# Tuning a minibinder against the sulfurtransferase SufU

The site considered here on the zinc-dependent sulfurtransferase SufU is a largely helical surface where leucine, methionine and aromatic side chains lie among aspartates, glutamates and histidines. A binder has to cover the greasy patches without stranding the neighbouring charges away from water. Every structure and binding effect described here is computed, and none is measured.

Target sequence: MDDLYRELILDHYQHPHHHGEIPEADITYEDSNPLCGDKIRFDIKVKNGIVEDVRFNGKGCAISQASASMLSDELVGKSLDEIKKLDKQFILDMLGIPLGPTRIKCALLPLKVVKAGAYGITTWPDEEDED

Starting 77-residue minibinder: SMRRRIDENYARRLASQKFLKTERLKEIAKRHLRKWIKESKDDPVATNAFKRYLSLIENIELTDARIIRVLEDFRRN

Predicted starting complex, target first:
Amino acid sequence: MDDLYRELILDHYQHPHHHGEIPEADITYEDSNPLCGDKIRFDIKVKNGIVEDVRFNGKGCAISQASASMLSDELVGKSLDEIKKLDKQFILDMLGIPLGPTRIKCALLPLKVVKAGAYGITTWPDEEDED
Amino acid sequence: SMRRRIDENYARRLASQKFLKTERLKEIAKRHLRKWIKESKDDPVATNAFKRYLSLIENIELTDARIIRVLEDFRRN
């Protein structure tokens, strides 16, 4: 069951989508996971409130890098309001595998970066699930 | 069952049109689906569901109506 999703994750890690930088992006933000030292930067270009282009870069484990790659695909074409609504469950469904407590932050770091850059929301997305 | 674990999440992801954006990702998914079809040959409901997902991924001969049928069949199972 999990073998499909693990192989998709490995492919996103080895062949990341939207890897790079956007010169003069509308949103640029970088953060790290202090537990494992993963570091993710997102550059986002916005036109009329809609994400036009996304690039990410950084260093980290396969989970954080694949999460950033998959999230980049999901962000293109979304409004900023739709991005605000993305949560922990969206990321877990996107990855499709069960994650232990030490890997949850790896998975959530890209979304944390994007929400902080777009809205200044600096809390981890799992703290937002209590609504 | 095997079919229940993949049906809900997988069908939702396929409908998003952002899940398998590259030919490499499509080939990974198709390889697993072909394996599951062989492993489920004694369960026609599971086998038919996997064959429908394989057709959707190939993006061949599918219409909007066929995508809707896949989602409706997912809800029923």
């Amino acid at each position: 069951m999990d073998d499909l999703y693990r192989e998709l994750i490995l492919d996103h890690y080895q062949h990341p989508h939207h890897h790079g930088e956007i010169p003069e992006a509308d949103i640029t933000y970088e953060d790290s996971n202090p537990l494992c030292g993963d570091k993710i930067r997102f550059d986002i270009k916005v036109k009329n409130g809609i994400v036009e282009d996304v690039r990410f870069n950084g260093k980290g484990c396969a989970i954080s890098q694949a999460s950033a790659s998959m999230l980049s695909d999901e962000l293109v074409g979304k409004s900023l309001d739709e991005i605000k609504k993305l949560d922990k469950q969206f990321i877990l469904d996107m990855l499709g595998i069960p994650l232990g407590p030490t890997r949850i932050k790896c998975a959530l770091l890209p979304l944390k970066v994007v929400k902080a850059g777009a809205y200044g929301i600096t809390t981890w997305p799992d703290e937002e699930d209590e609504d | 069952s095997m079919r229940r674990r993949i049906d809900e999440n997988y069908a939702r992801r396929l409908a998003s049109q952002k899940f398998l954006k590259t030919e490499r990702l499509k080939e990974i998914a198709k390889r697993h689906l072909r394996k599951w079809i062989k492993e489920s040959k004694d369960d026609p409901v599971a086998t038919n569901a996997f064959k429908r997902y394989l057709s959707l991924i190939e993006n061949i001969e599918l219409t909007d109506a066929r995508i809707i049928r896949v989602l409706e069949d997912f809800r029923r199972n």

The starting design presents its first two helices and their connecting loop to the target. Substitutions are always in the binder, and each variant is built on and compared with the parent, the best design so far.

## Variant 1: R12K/R13L

In helix 1, R12 grazes target D93, while R13 lies against target M94 and hydrogen-bonds to the backbone of D93 and M94. Replacing both is predicted to be advantageous, and this variant becomes the parent.

The binder shifts on the target. K12 forms a salt bridge with target D2, packs against Y5 with a backbone hydrogen bond, and hydrogen-bonds to the G96 backbone. L13 only brushes target L4, and binder K18 leaves target E74 and the like-charged K78 for L8 and M94. The new seating probably matters, but neither substitution can be credited alone.

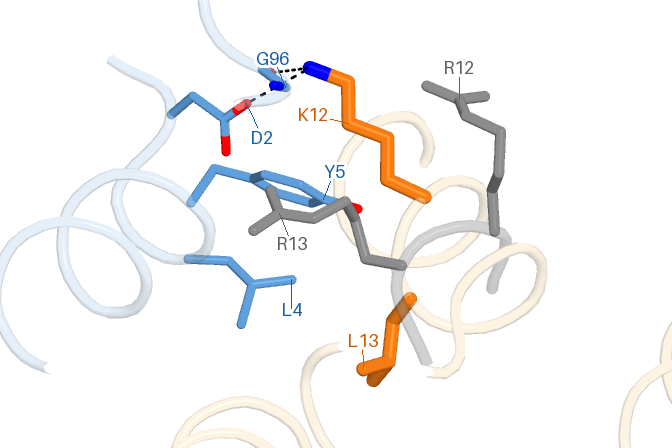
R12K/R13L near target D2, L4, Y5 and G96, with the old binder laid onto the new pose and old side chains gray, new ones orange and target residues blue. These views use one predicted model apiece and draw its polar contacts as dashes; some don't hold up in repeat predictions, and the text doesn't count them.

## Variant 2: R5Q/I28L

R5 in helix 1 rests on target M1, and I28 in helix 2 lies against target E7 and D11. The pair is predicted to be damaging, so the parent stays.

Q5 finds no lasting partner, and L28 contacts target L4 and E7 but not D11. Either the lost methionine contact or leucine's different branching could be responsible.

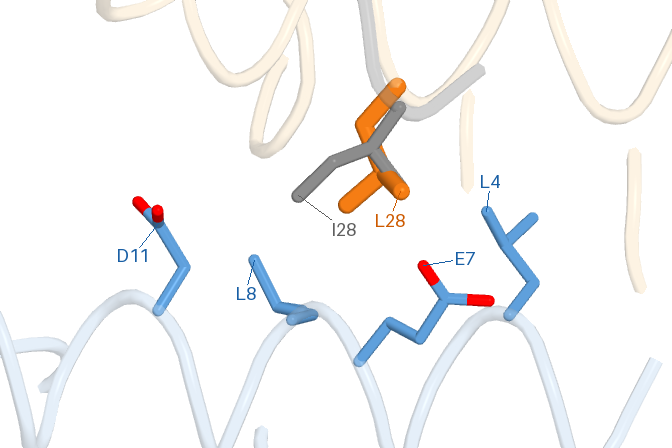
I28L with target L4, E7, L8 and D11.

## Variant 3: R5D/N9Q/K21A

R5 contacts target M1, N9 contacts target L4, and K21 in the loop skims target H17 and D73. Together these substitutions are predicted to be severely damaging, and they are dropped.

No reliable binding mode emerges. Removing positive charge and adding negative charge may suit an acidic surface poorly, although the individual effects cannot be separated.

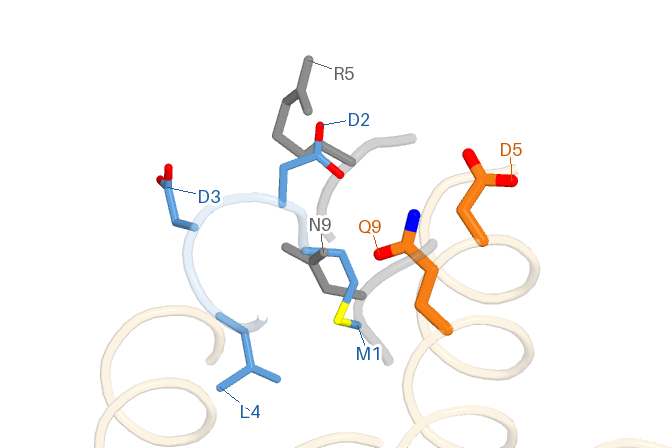
R5D and N9Q beside target M1, D2, D3 and L4.

## Variant 4: I28T

This substitution changes only I28, which lies against target E7 and D11. It is predicted to be highly damaging and is not kept.

The model can no longer place the binder with confidence. Threonine retains the β-branch but is smaller and polar, which suggests that this position needs nonpolar bulk against the target helix, even though its neighbours are acidic.

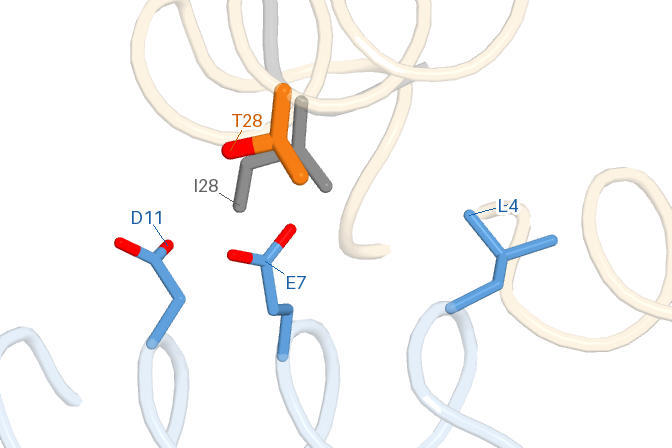
I28T, laid onto the parent's pose, with target L4, E7 and D11.

## Variant 5: L13F

L13 makes only glancing contact with target L4. Phenylalanine here is predicted to be severely damaging, so leucine remains.

The complex loses any well-defined arrangement, which so light a contact hardly explains. Perhaps a rigid ring cannot fit where leucine, and the flexible arginine before it, could.

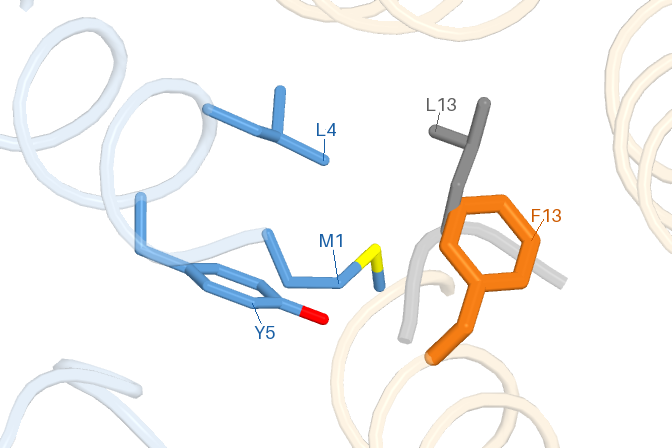
L13F near target M1, L4 and Y5.

## Variant 6: R5K/K18H

R5 touches target M1, while K18 in helix 1 lies across target Y5, L8 and M94. The prediction for this pair is heavy damage, and the parent is unchanged.

The docking becomes uncertain. Histidine lacks lysine's long aliphatic stem and may cover that hydrophobic patch poorly, but a contribution from R5K cannot be excluded.

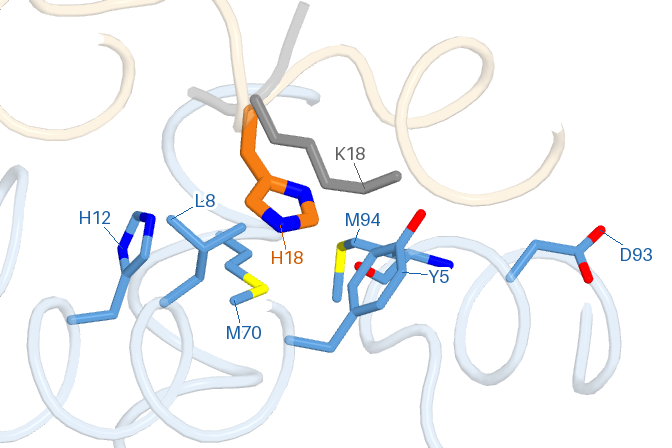
K18H with target Y5, L8, H12, M70, D93 and M94.

## Variant 7: K18V/L25K/I28R

K18 covers target Y5, L8 and M94; in helix 2, L25 meets target L8 and D11, and I28 meets E7 and D11. The combination is predicted to be very damaging and is set aside.

No dependable complex is found. Basic residues might seem natural partners for these carboxylates, but here they replace the nonpolar face of helix 2 and may bury charge. Shortening K18 could add to the cost.

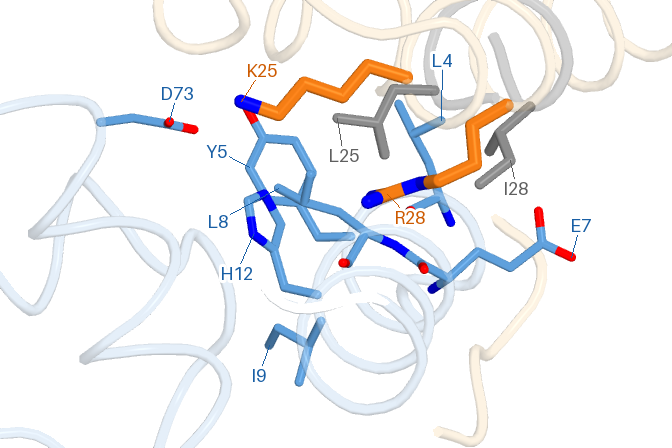
L25K and I28R, laid onto the parent's pose, with target L4, Y5, E7, L8, H12 and D73.

## Variant 8: F19L/I28R

F19, at the end of helix 1, sits on target L4, Y5 and L8, and I28 again starts against E7 and D11. Severe damage is predicted, and neither substitution is retained.

The binder has no convincing placement. Arginine at 28 again accompanies a large loss, consistent with a need for a nonpolar residue, though removing the F19 ring may be costly in itself.

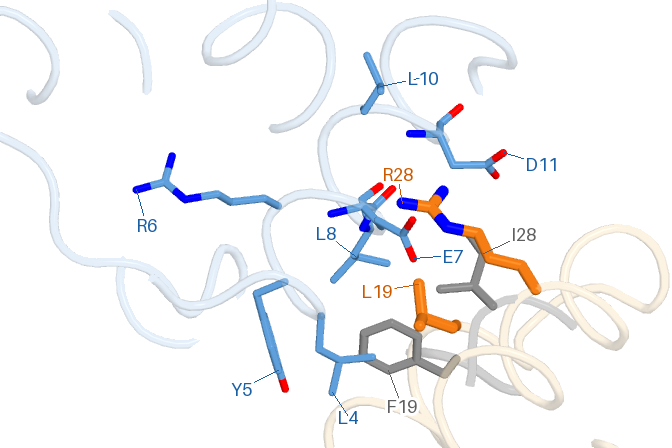
F19L/I28R, laid onto the parent's pose, near target L4, Y5, E7, L8 and D11.

## Variant 9: R24L/L25Q

R24 in helix 2 forms a salt bridge with target D11 and leans on H15, while L25 contacts target L8 and D11. This pair is predicted to be strongly damaging, leaving the parent in place.

The model settles on no trustworthy interface. A plausible reading is that the chemistry is reversed, with a hydrocarbon facing the carboxylate and an amide facing the leucine.

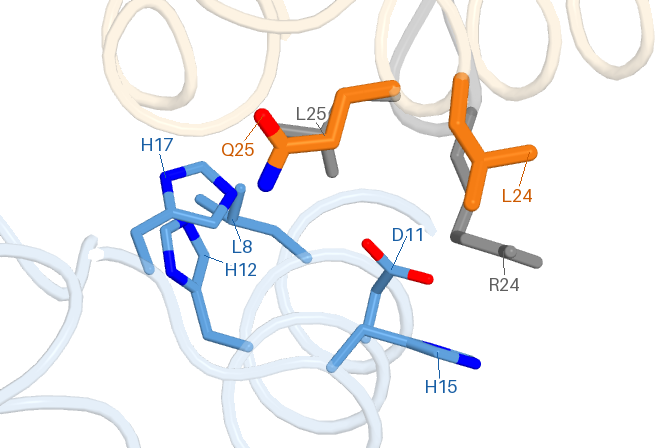
R24L/L25Q, laid onto the parent's pose, with target L8, D11, H12, H15 and H17.

## Variant 10: K12R/L25F

K12 engages target D2, Y5 and the G96 backbone, and L25 lies on target L8 and D11. Restoring arginine while enlarging the leucine is predicted to be severely damaging, and both are discarded.

The binding geometry is left unresolved. Charge and hydrophobicity are conserved, so shape is the likely problem, at either position or both.

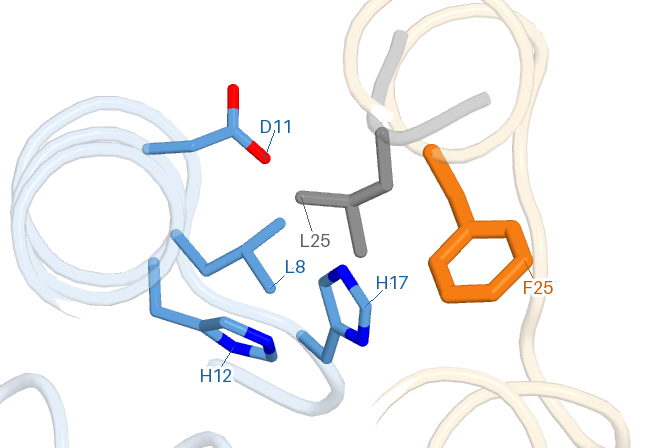
L25F with target L8, D11, H12 and H17.

## Variant 11: A15I/Q17L

Neither A15 nor Q17, both in helix 1, has a lasting target contact. Making them more hydrophobic is predicted to be advantageous, and this becomes the new parent.

I15 just reaches target D93, while L17 remains out of contact. Binder K12, L13 and S16 gain packing against target G96, M1 and Y5, respectively. Meanwhile binder K18 releases target L8 and M94, and F19 releases L4. The benefit may come indirectly, from helix 1 settling differently.

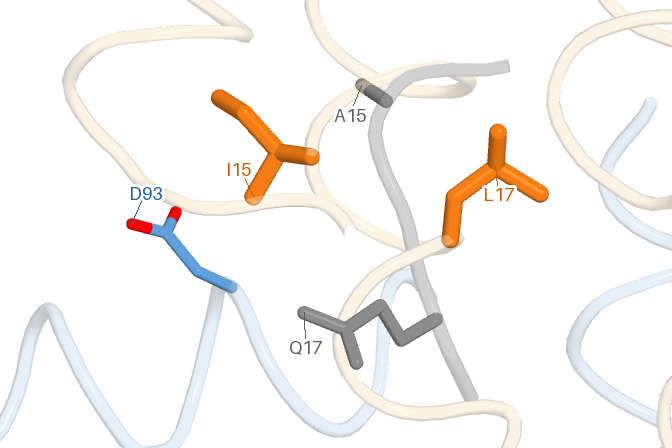
A15I/Q17L with target D93.

## Variant 12: R5E/I68D/N77Q

In this parent, R5 has no steady hold on the target, and neither does I68 in helix 4 or the terminal N77. The three substitutions together are predicted to be advantageous and are carried forward.

None of the new side chains engages the target, and binder S16 loses its contact with target Y5. The contacts do not explain the gain, but evidently an acidic residue can be accommodated at position 5 in this background.

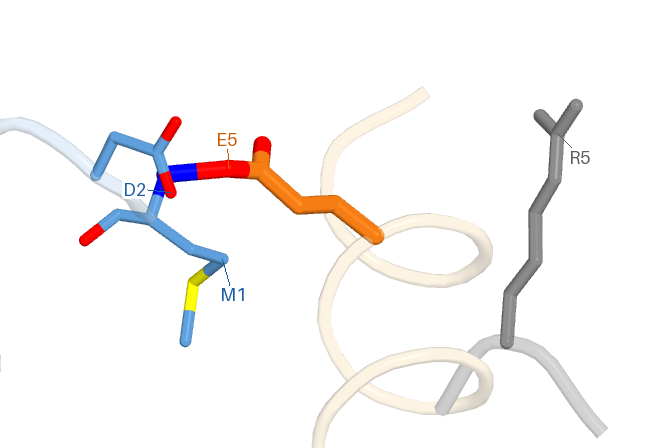
R5E near target M1 and D2, with the old binder laid onto the new pose.

## Variant 13: L13Y/R24Y

L13 now packs against target M1 and makes a backbone hydrogen bond with Y5. R24 pairs with target D11 and hydrogen-bonds to H15. Tyrosine at both positions is predicted to be highly damaging, so the parent stands.

No credible complex results. This echoes the earlier trouble with a ring at 13, and tyrosine at 24 cannot form the salt bridge, so either might suffice.

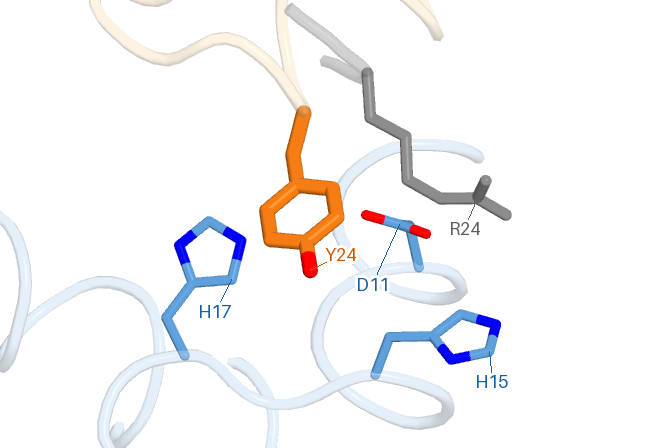
R24Y with target D11, H15 and H17.

## Variant 14: I60G

I60 lies in a loop and makes no sustained contact with the target. Glycine is predicted to be advantageous here, giving a new parent.

G60 is also out of contact, but binder Y10 now meets target M1, and S16 returns to target Y5. Glycine may ease the turn and let the helices adjust, though that is conjecture.

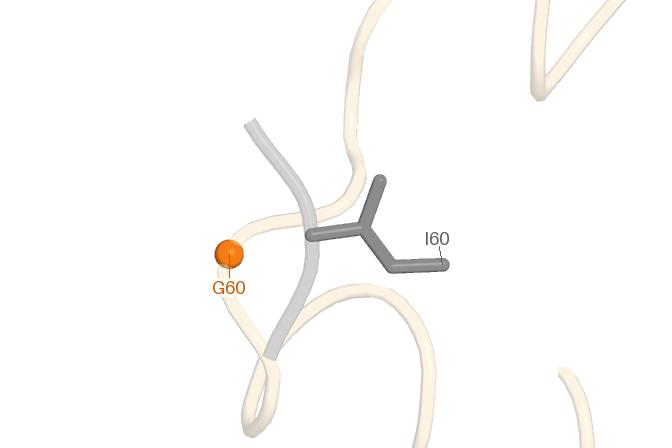
I60G, with no target residue close enough to be drawn.

## Variant 15: L20A/F50L

L20 in the loop after helix 1 rests on target L8, and F50 in helix 3 reaches target M1. Trimming both is predicted to be severely damaging, and the variant is rejected.

A complex is still modelled, but neither smaller side chain keeps its contact. Binder Y10 loses target M1, and K12 lets go of target G96 while gaining a backbone hydrogen bond with Y5. Reduced hydrophobic coverage is the likely cause, although the share of each substitution is unknown.

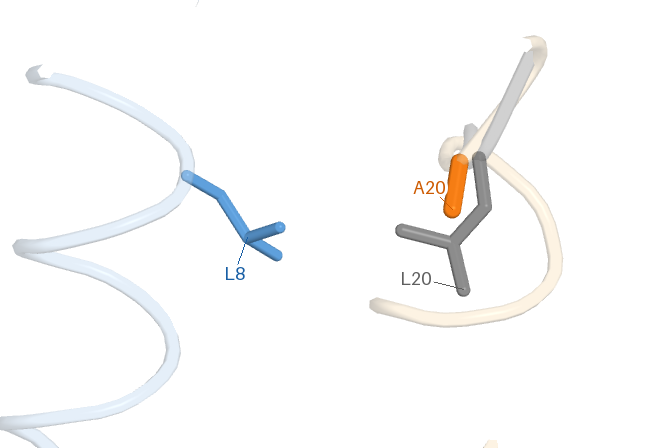
L20A with target L8.

## Variant 16: D7K

D7 in helix 1 has no persistent target partner. Reversing its charge is predicted to be advantageous, and K7 joins the parent.

The lysine makes no steady contact either. Binder Y10 and I15 lose target M1 and D93, and binder D64 approaches the like-charged target E74, none of which explains an improvement. Longer-range attraction to the acidic site, or lysine's greater helix propensity, might contribute.

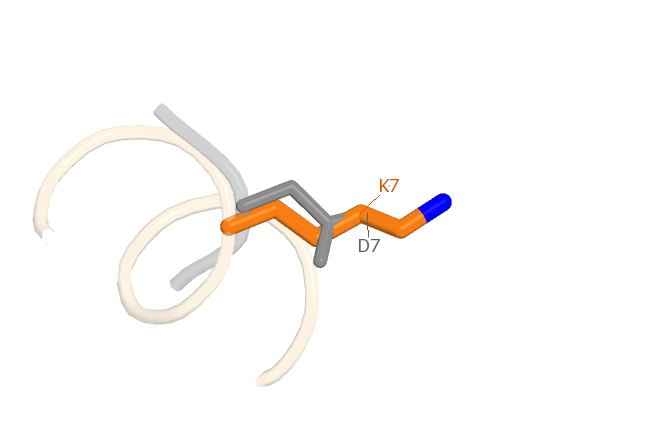
D7K, with no target residue near enough to be shown.

## Variant 17: K12V/L13F

K12 packs against target Y5 and G96 and hydrogen-bonds to the G96 backbone. L13 contacts target M1 and makes a backbone hydrogen bond with Y5. The prediction is again severe damage, and the parent is retained.

The binder's position becomes indeterminate. Valine lacks lysine's reach and amino group, but L13F alone was very costly in an earlier parent, so K12V cannot be judged separately.

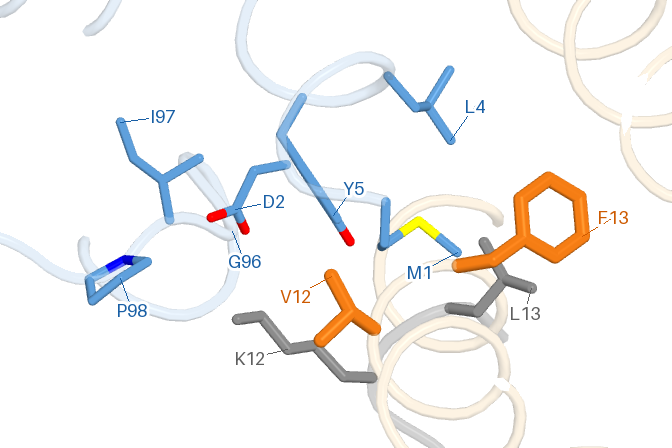
K12V/L13F with target M1, D2, L4, Y5, G96, I97 and P98.

## What this target wants from a binder

The best design is variant 16, carrying R5E/D7K/R12K/R13L/A15I/Q17L/I60G/I68D/N77Q. It is predicted to be much better than the start, with a confidently modelled interface.

Final sequence: SMRREIKENYAKLLISLKFLKTERLKEIAKRHLRKWIKESKDDPVATNAFKRYLSLIENGELTDARIDRVLEDFRRQ

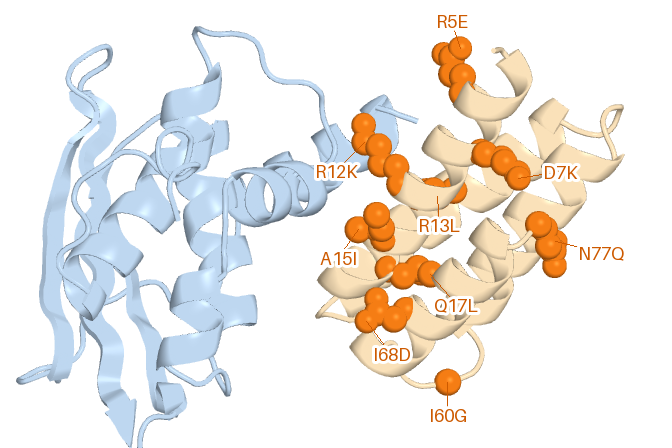
The final complex, with the target pale blue, the binder pale orange and the side chains that differ from the start as orange spheres.

The predictions favor nonpolar coverage of the target's first helix. Binder L20, L25 and I28 surround target L8, and W36 covers target M1 and L4. Binder F19 ends up on a separate patch formed by target M70, E74, F90 and M94. In helix 1, the favored pairing is lysine at 12, reaching the target G96 backbone, and leucine at 13, against target M1.

Around this core, the models retain polar side chains matched to the target's acids: binder R24 with D11, R31 and H32 with E7, and K21 with E74. Of these, R31, H32 and K21's final pairing go untested, as does W36. Positions outside the interface also deserve attention, since glycine at 60 and lysine at 7 each improve the prediction alone.

The clearest things to avoid are a small polar residue at 28 and an aromatic ring at 13, each supported by a single substitution. Combined substitutions also argue, less directly, against removing R24, replacing L25 with a polar or bulkier residue, putting charge at 28, or shrinking F19, L20 and F50.